Client: My target is TonB from Flavobacteriaceae, the energy transducer that powers uptake across the outer membrane. Its sequence, possibly a single domain, is: VIDEVPVFPGCENESDEEAKKKCMSSGIANFVNSNFKVKEMREFAEVGMNRVIVQFKIDSTGQVVNAEARARSPELEAEAIRVVNALPKMEPGKQRGKEVGVMYSLPIVFQVGE

The starting design is a 65-residue minibinder: MIKQKVKLQSEDDEKIIEIEVENPTYDEVFNDTDLQLEASEKAMKKVKKYIKDNGLKGYDVLIVF

Folding the sequences together gives this model.
């Protein structure tokens, strides 16, 4: 358990740590929503619901590192990794006043229409 | 309940909508796969209703939790 969560750009003035965590989660999700190339990934999708699980570290400098993804399609995995690697630098999480790395897990669901 | 943003994409159009979902727990550690599956199915069910109600048949769906 960390004392202070990473701070996503724009979340600096949230009222408490719970609000900062929600702001960060929303900011990451919005960034991925905006940058994930749905049209290009359409042809690599399976029929039905395609789940992509992306895991990465927000390191002690606030940078995203060690992104890994699991999906049935390597193209969907690569796209998820590309997008999270493009996340803006954040303020790092802190434990007892010291910057620490924080692991993050991001579930993505993609479904082709019809 | 939280508000979940969902991207809907067709060849010519892109929309971002919000749906309300029961809050699946997301934290600094790995998520429980069974809870993720249940949450994603509930969210997709609501998105499919939105698509039907708004005439958006054929749109691709992206949900980021």
């Amino acid at each position: 358990v960390i004392d202070e969560v990473p701070v996503f750009p724009g979340c600096e003035n949230e009222s408490d740590e719970e609000a900062k965590k929600k702001c960060m989660s929303s900011g990451i999700a919005n960034f991925v929503n905006s940058n994930f190339k749905v049209k290009e990934m359409r042809e690599f999708a399976e029929v039905g619901m395609n789940r992509v699980i992306v895991q990465f570290k927000i390191d002690s400098t606030g940078q995203v590192v060690n992104a890994e993804a699991r999906a049935r399609s390597p193209e969907l995995e690569a796209e998820a990794i590309r997008v999270v690697n493009a996340l803006p630098k954040m303020e790092p999480g802190k434990q007892r006043g010291k910057e620490v790395g924080v692991m993050y897990s991001l579930p993505i669901v993609f479904q082709v229409g019809e | 309940m939280i508000k979940q943003k969902v991207k809907l994409q067709s060849e010519d159009d892109e929309k971002i909508i919000e749906i309300e979902v029961e809050n699946p727990t997301y934290d600094e550690v790995f998520n429980d796969t069974d809870l993720q599956l249940e949450a994603s199915e509930k969210a997709m069910k609501k998105v499919k209703k939105y698509i039907k109600d708004n005439g958006l048949k054929g749109y691709d769906v992206l949900i980021v939790f």

What is the site like?

Consultant: The target offers an exposed strand, around P107 to Q111, beside a helical surface that includes A29, N33, V38 and R42. The binder's last strand pairs with that target strand, while its first strand and its helix lie against the surrounding surface. All structures and changes in binding here come from computation, not experiment. Each variant is compared with the template, meaning the best design so far.

Client: What happens with D27S/D60P/F65V? Binder D27 grazes target K21, D60 forms a salt bridge with target R42 and a hydrogen bond to the G113 backbone, and F65 pairs with target P107.

Consultant: Predicted binding is much weaker. S27 has no steady partner, P60 shifts to target Q111, and V65 leans on target L106. Losing the salt bridge and the terminal backbone pairing could both matter, but this variant cannot separate them.

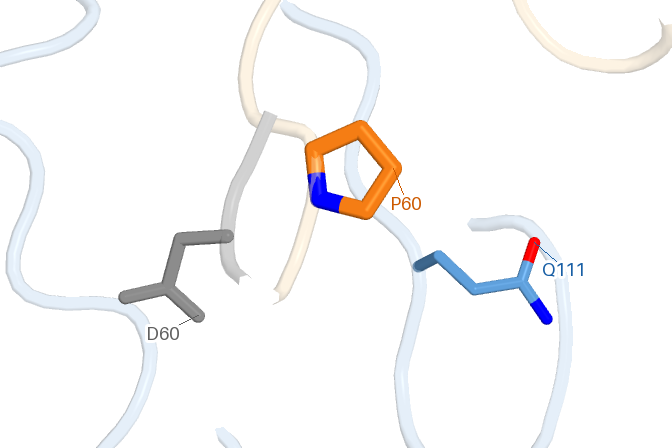
D60P near target Q111, with the old binder laid onto the new pose; in close-ups the old side chain is gray, the new one orange and target residues blue. Each close-up shows one of several predicted models, with close polar atoms joined by dashes; the discussion ignores those that don't recur across predictions.

Client: And Q36K? That glutamine, in the binder's helix, rests against target P107.

Consultant: This is expected to help, and it becomes the template. K36 keeps the P107 contact and adds a hydrogen bond to the target's S105 backbone. Lysine's long chain probably lets it cover the proline while its amine reaches a carbonyl.

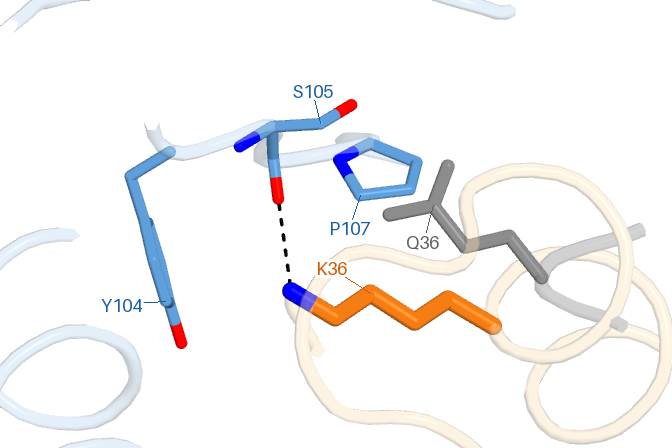
Q36K with target Y104, S105 and P107, the old binder laid onto the new pose.

Client: What about N31H/L62E? Binder loop residue N31 hydrogen-bonds to the backbone of target M103 and S105. L62, in the last strand, nestles among target N33, F36, V38, I108 and F110.

Consultant: The pair is predicted to be severely damaging. No reliable bound arrangement emerges, so new contacts cannot be described. A carboxylate in that largely nonpolar pocket is a plausible cause, though histidine may also fail to replace the asparagine's bonds.

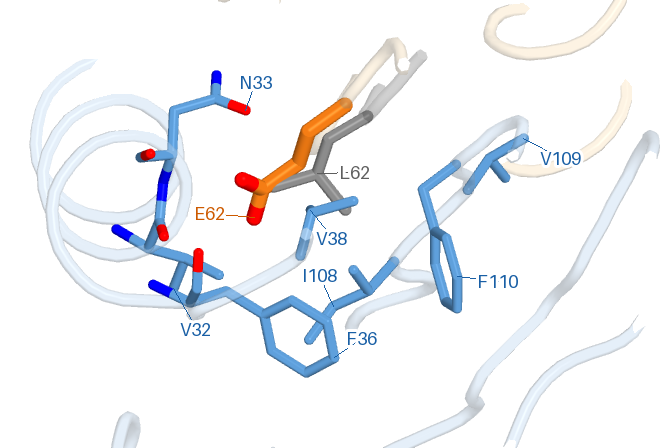
L62E with target residues including F36, V38, I108 and F110.

Client: How does T33Q/D60W fare? Binder T33, in the helix, touches target I53 and hydrogen-bonds to S105, while D60 holds target R42 and G113.

Consultant: It is expected to reduce affinity. Q33 retains both of the threonine's contacts. W60 spreads over target V38, K39, R42 and V112, but without the salt bridge or the G113 bond. That suggests added bulk is a poor substitute for those polar links, although Q33 may contribute.

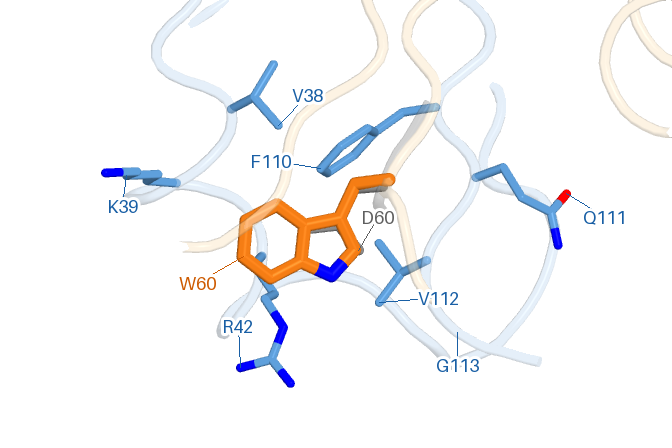
D60W with target residues including V38, K39, R42 and V112.

Client: Take I63Y/V64D. Binder I63 pairs through its backbone with target V109, and V64 sits among target A29, V32, N33, L106 and I108.

Consultant: These are predicted to destabilize the complex greatly. Y63 keeps the backbone pairing, whereas D64 loses touch with target N33 and L106. The likelier culprit is the aspartate, since burying a charge among aliphatic side chains costs it its water, but neither mutation is tested alone.

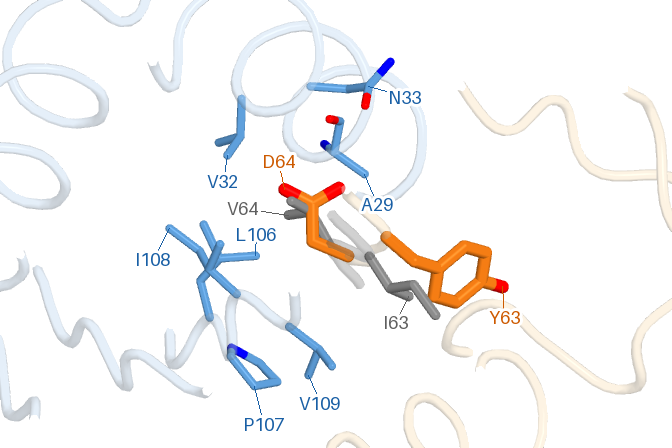
I63Y/V64D with target residues including A29, V32, I108 and V109.

Client: What does D60P do by itself? The aspartate has its links to target R42 and G113, and also touches F110.

Consultant: Predicted binding falls sharply. P60 only brushes target Q111, and neighbouring binder L62 loses target V38. Proline carries no charge and constrains the backbone, so it probably both removes an anchor and distorts the start of the strand.

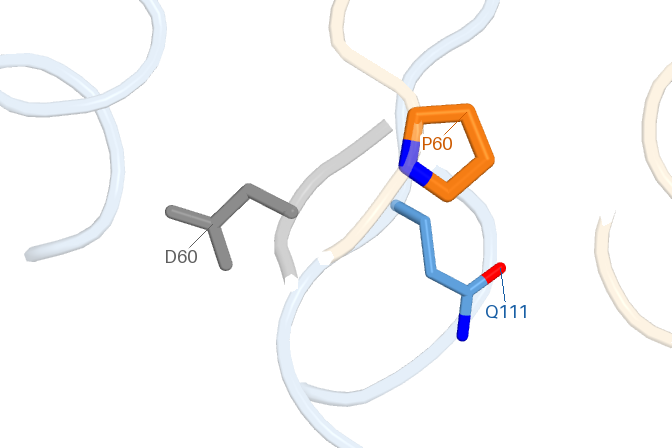
D60P near target Q111, the old binder laid onto the new pose.

Client: And D60R/I63V? These replace the binder's partner for target R42 and the isoleucine paired with target V109.

Consultant: Together they are expected to hurt badly. V63 preserves the backbone pairing, but R60 puts a positive charge beside target R42 and lacks the G113 bond. Exchanging attraction for repulsion is the natural reading, consistent with the other replacements of D60.

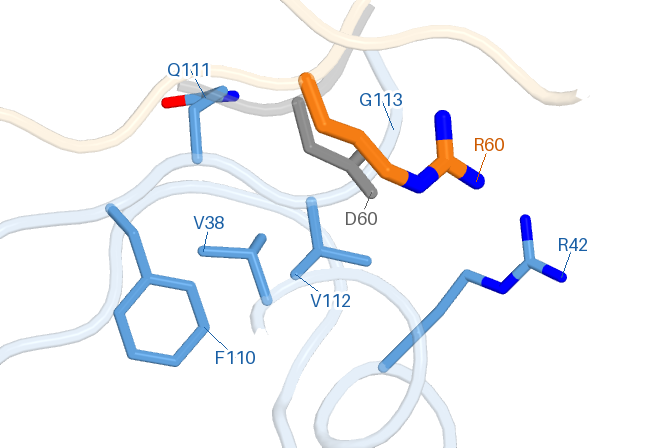
D60R with target residues including R42, F110 and G113.

Client: What of D27S/Y59P/F65A? In this template, binder D27 bridges to target K21 but also lies near the like-charged E18. Y59 skims target G113, and F65 lightly touches target A29, L106 and P107.

Consultant: A large loss of affinity is predicted. S27 finds no lasting contact, while P59 and A65 meet the target only faintly. Binder K5 and K7 also lose contacts around target N33 and F36. Proline just before D60 might disturb the strand, but the local contacts do not single out a cause.

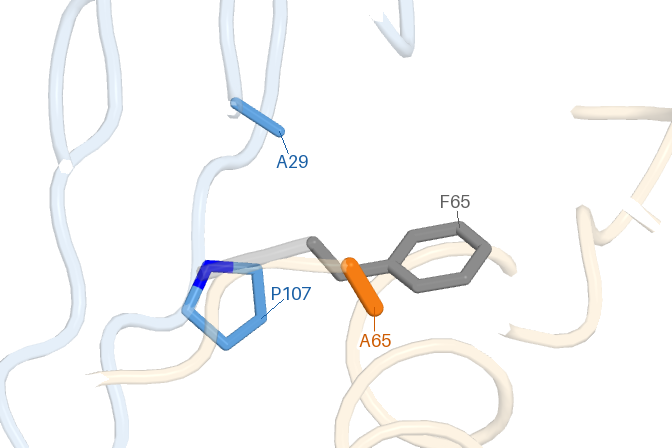
F65A with target A29 and P107.

Client: Consider K5N/K7R, in the binder's first strand. K5 makes a backbone hydrogen bond to target N33, and K7 bonds to the backbone of target N33 and F36.

Consultant: Predicted binding is stronger, so both mutations join the template. The old bonds survive, N5 adds one to target N30, and R7 also lies against target V38. A short amide suits a neighbouring asparagine, and arginine offers a broad surface along with donors for backbone carbonyls. Either or both could account for the gain.

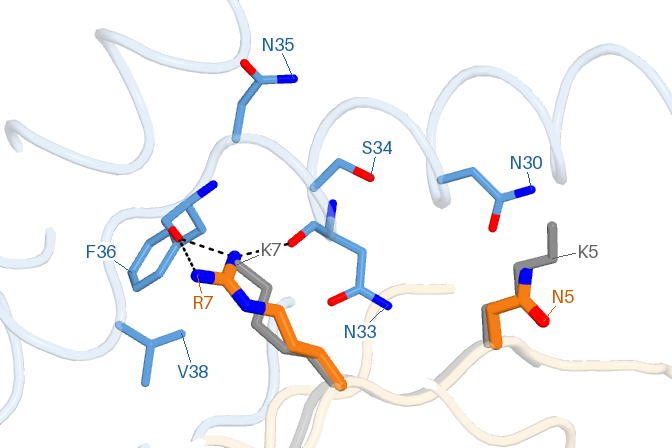
K5N/K7R with target residues including N30, N33, F36 and V38.

Client: How about Q4L/D27S/K48L? Binder Q4 has no regular target partner, D27 forms a salt bridge with target K21, and K48, in the helix, just reaches target Q111.

Consultant: This combination is predicted to be advantageous and is carried forward. Neither leucine gains a contact. S27 hydrogen-bonds to target E18 through both side chain and backbone, and binder Y26 adds a backbone bond there. A neutral hydroxyl may let the loop approach a glutamate that aspartate would repel. Still, D27S also appears in two much poorer variants, without those bonds, so any benefit seems to depend on context.

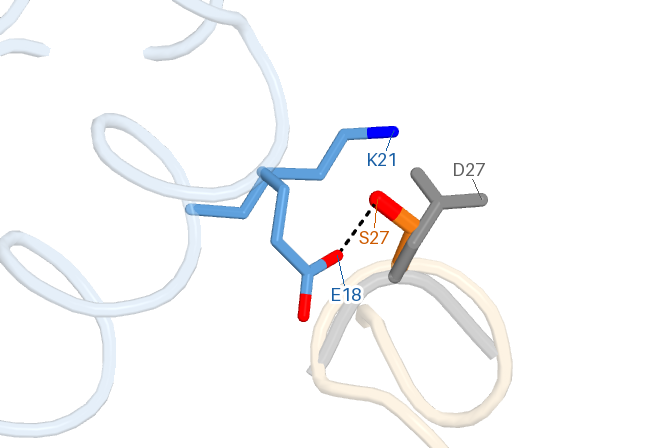
D27S with target E18 and K21.

Client: What does D60P do on this template, where the aspartate still engages target R42, F110 and G113?

Consultant: Again it is predicted to be highly damaging. P60 contacts only target V38, and binder N5, R7 and Q9 each lose an interaction. The gains elsewhere apparently cannot make up for this anchor.

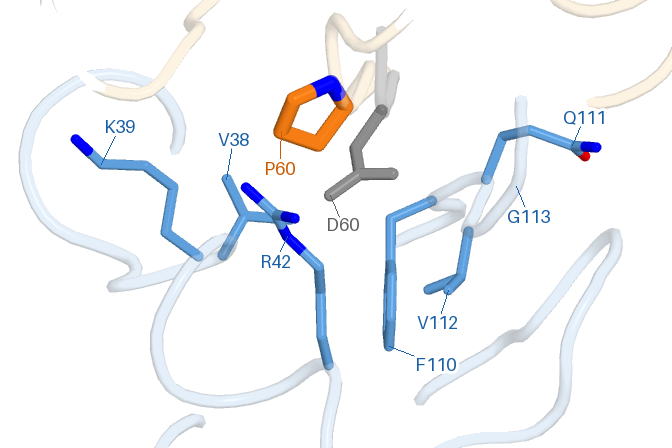
D60P with target residues including V38, R42, F110 and G113.

Client: And N31M/L37S? Binder N31 bonds to the backbone of target M103 and S105 and touches Y104. L37, in the helix, covers target R51, I53 and P107.

Consultant: Expect a steep drop in affinity. M31 merely grazes target Q55 and S105, S37 makes no consistent contact, and binder Y26 and S27 lose their backbone bonds to target E18. Methionine cannot mimic the amide's hydrogen bonding, and serine is small and polar for leucine's patch, so both plausibly contribute.

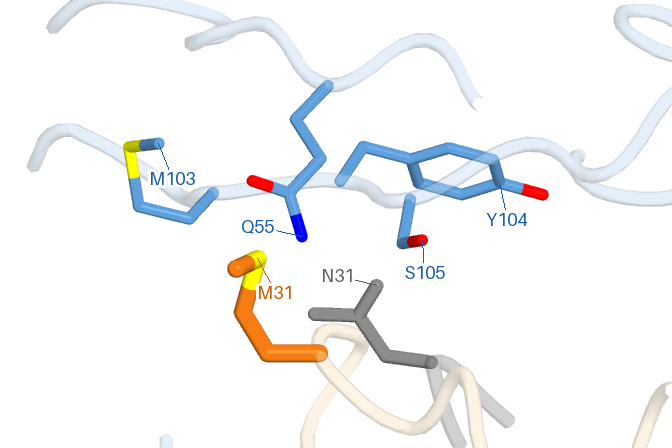
N31M with target Q55, M103, Y104 and S105.

Client: What about M44Q alone? That methionine, in the binder's helix, lies against target M49 and Q111.

Consultant: It is expected to hurt. Q44 keeps only a faint contact with target M49 and none with Q111. The two side chains are similar in length, so the position probably favors methionine's nonpolar character over an amide.

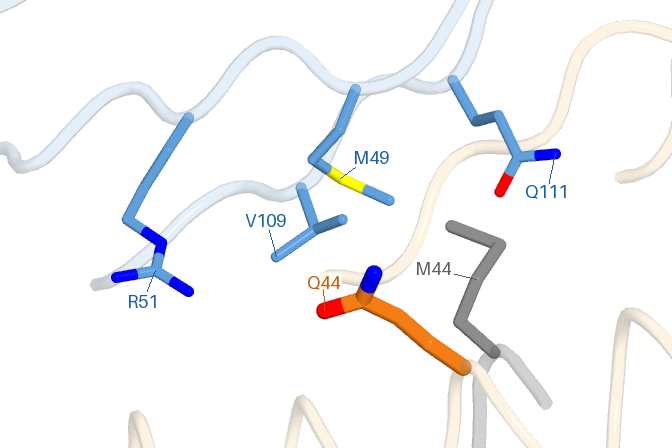
M44Q with target M49, R51, V109 and Q111.

Client: How does Y26Q/E41L/L62E turn out? Binder Y26 contacts target E18 and K22, E41 forms a salt bridge with target R51, and L62 fills the pocket by target F36, V38 and F110.

Consultant: The complex is predicted to be strongly destabilized. Q26 retains only target K22, L41 trades the salt bridge for contact with target M49, and E62 stays in the pocket but loses F110. Both variants containing L62E fare very poorly, which hints that the pocket resists charge, though other mutations accompany it each time.

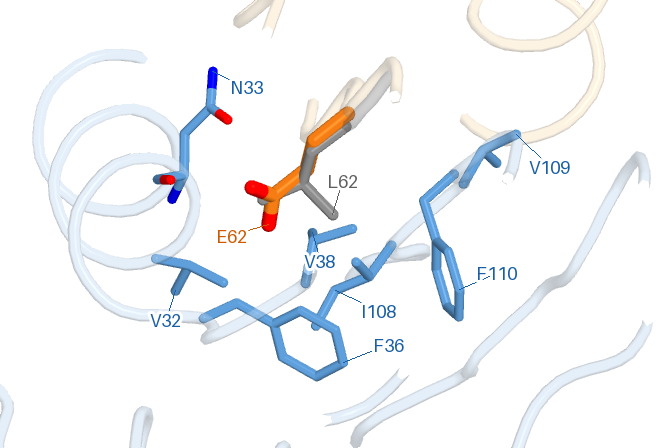
L62E with target residues including N33, F36, V38 and F110.

Client: What about S40A/D60P? Binder S40, in the helix, is in slight contact with target V109, and D60 is tied to target R42 and G113.

Consultant: Predicted binding is far weaker. A40 settles against target V109, but P60 hardly reaches the target, and binder N5 and R7 lose hydrogen bonds. Since D60P alone is predicted to do major harm, it could explain the result, leaving the alanine's worth unknown.

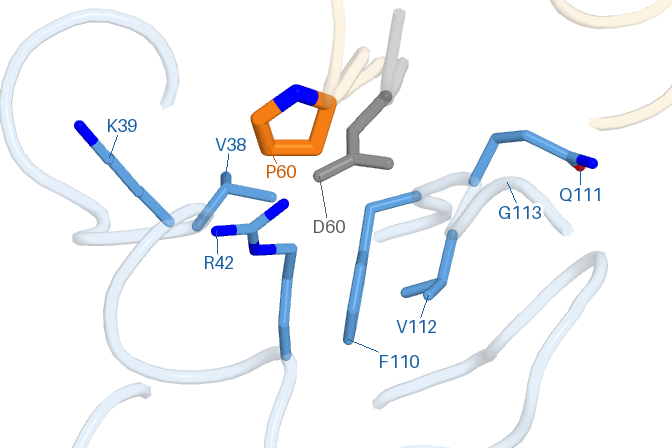
D60P with target residues including V38, R42 and Q111.

Client: And Y26R/T33P? Binder Y26 lies along target E18 and K22, with a backbone bond to E18. T33 meets target I53 and bonds to S105.

Consultant: This is expected to reduce affinity considerably. R26 only skims target K21, and binder S27 loses its bonds to E18. P33 touches target S105, but without the hydrogen bond or the I53 contact. Arginine may be unwelcome near the target's lysines, and proline lacks the polar group that both threonine and glutamine provide.

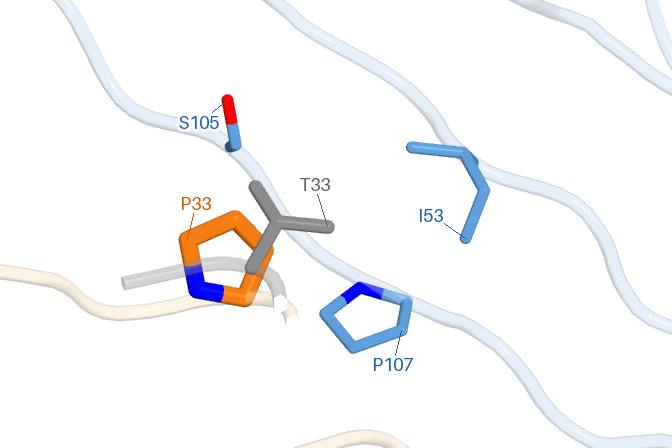
T33P with target I53, S105 and P107.

Client: What happens with N31G/F65V? Binder N31 grips the target backbone at M103 and S105, and F65 pairs with target P107.

Consultant: These are predicted to be very damaging. G31 has no persistent contact, and V65 loses the pairing and just brushes target A29. Glycine removes the amide and may loosen the loop, while valine may let the strand's end slip. Their shares cannot be separated.

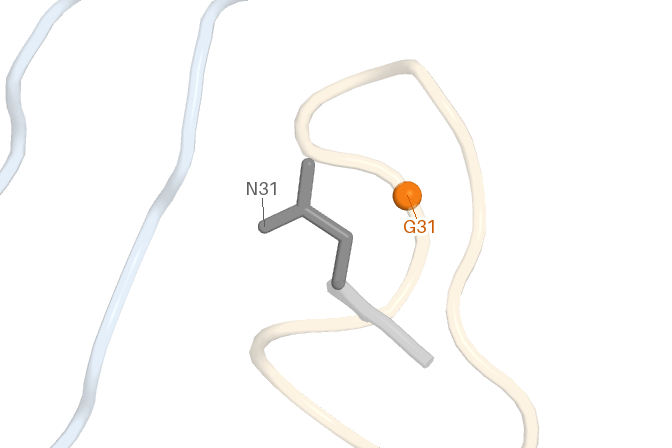
N31G, with the old binder laid onto the new pose and no target residue close enough to draw.

Client: Which design comes out best overall?

Consultant: The one carrying Q4L/K5N/K7R/D27S/Q36K/K48L. Its predicted binding is much stronger than the starting design's, and its interface is modelled with confidence. Its sequence is: MIKLNVRLQSEDDEKIIEIEVENPTYSEVFNDTDLKLEASEKAMKKVLKYIKDNGLKGYDVLIVF

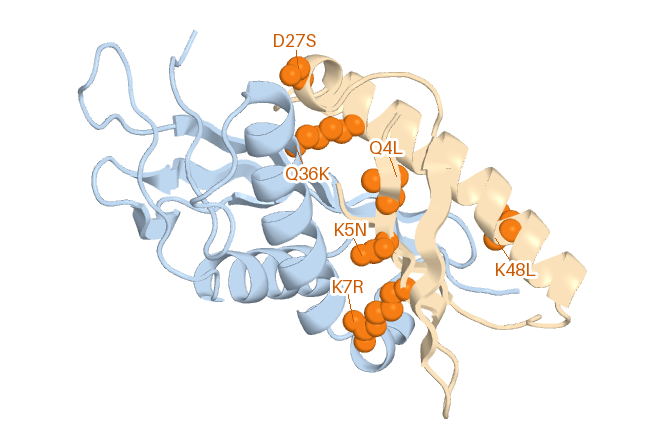
The final complex, with the target pale blue, the binder pale orange and side chains that differ from the start as orange spheres.

Client: So what does this target want from a binder?

Consultant: The predictions favor a strand, binder V61 to F65, paired with target P107 to Q111. It should have aspartate at 60 for target R42 and G113, and nonpolar side chains at 62 and 64 for the adjacent pockets. In the binder's helix, they favor lysine at 36 to reach the target's S105 backbone and methionine at 44 against target M49.

Evidence from combined mutations, which is less certain, supports binder N5 and R7 along the target helix, Y26 and S27 at target E18, and an asparagine at 31 for the target backbone. It also supports keeping a hydrogen-bonding residue at 33, leucine at 37, the E41 salt bridge and F65.

The clearest thing to avoid is proline at 60. The predictions also lean against a bulky or positive residue there, acids at 62 or 64, proline at 33 or 59, and a polar replacement for M44.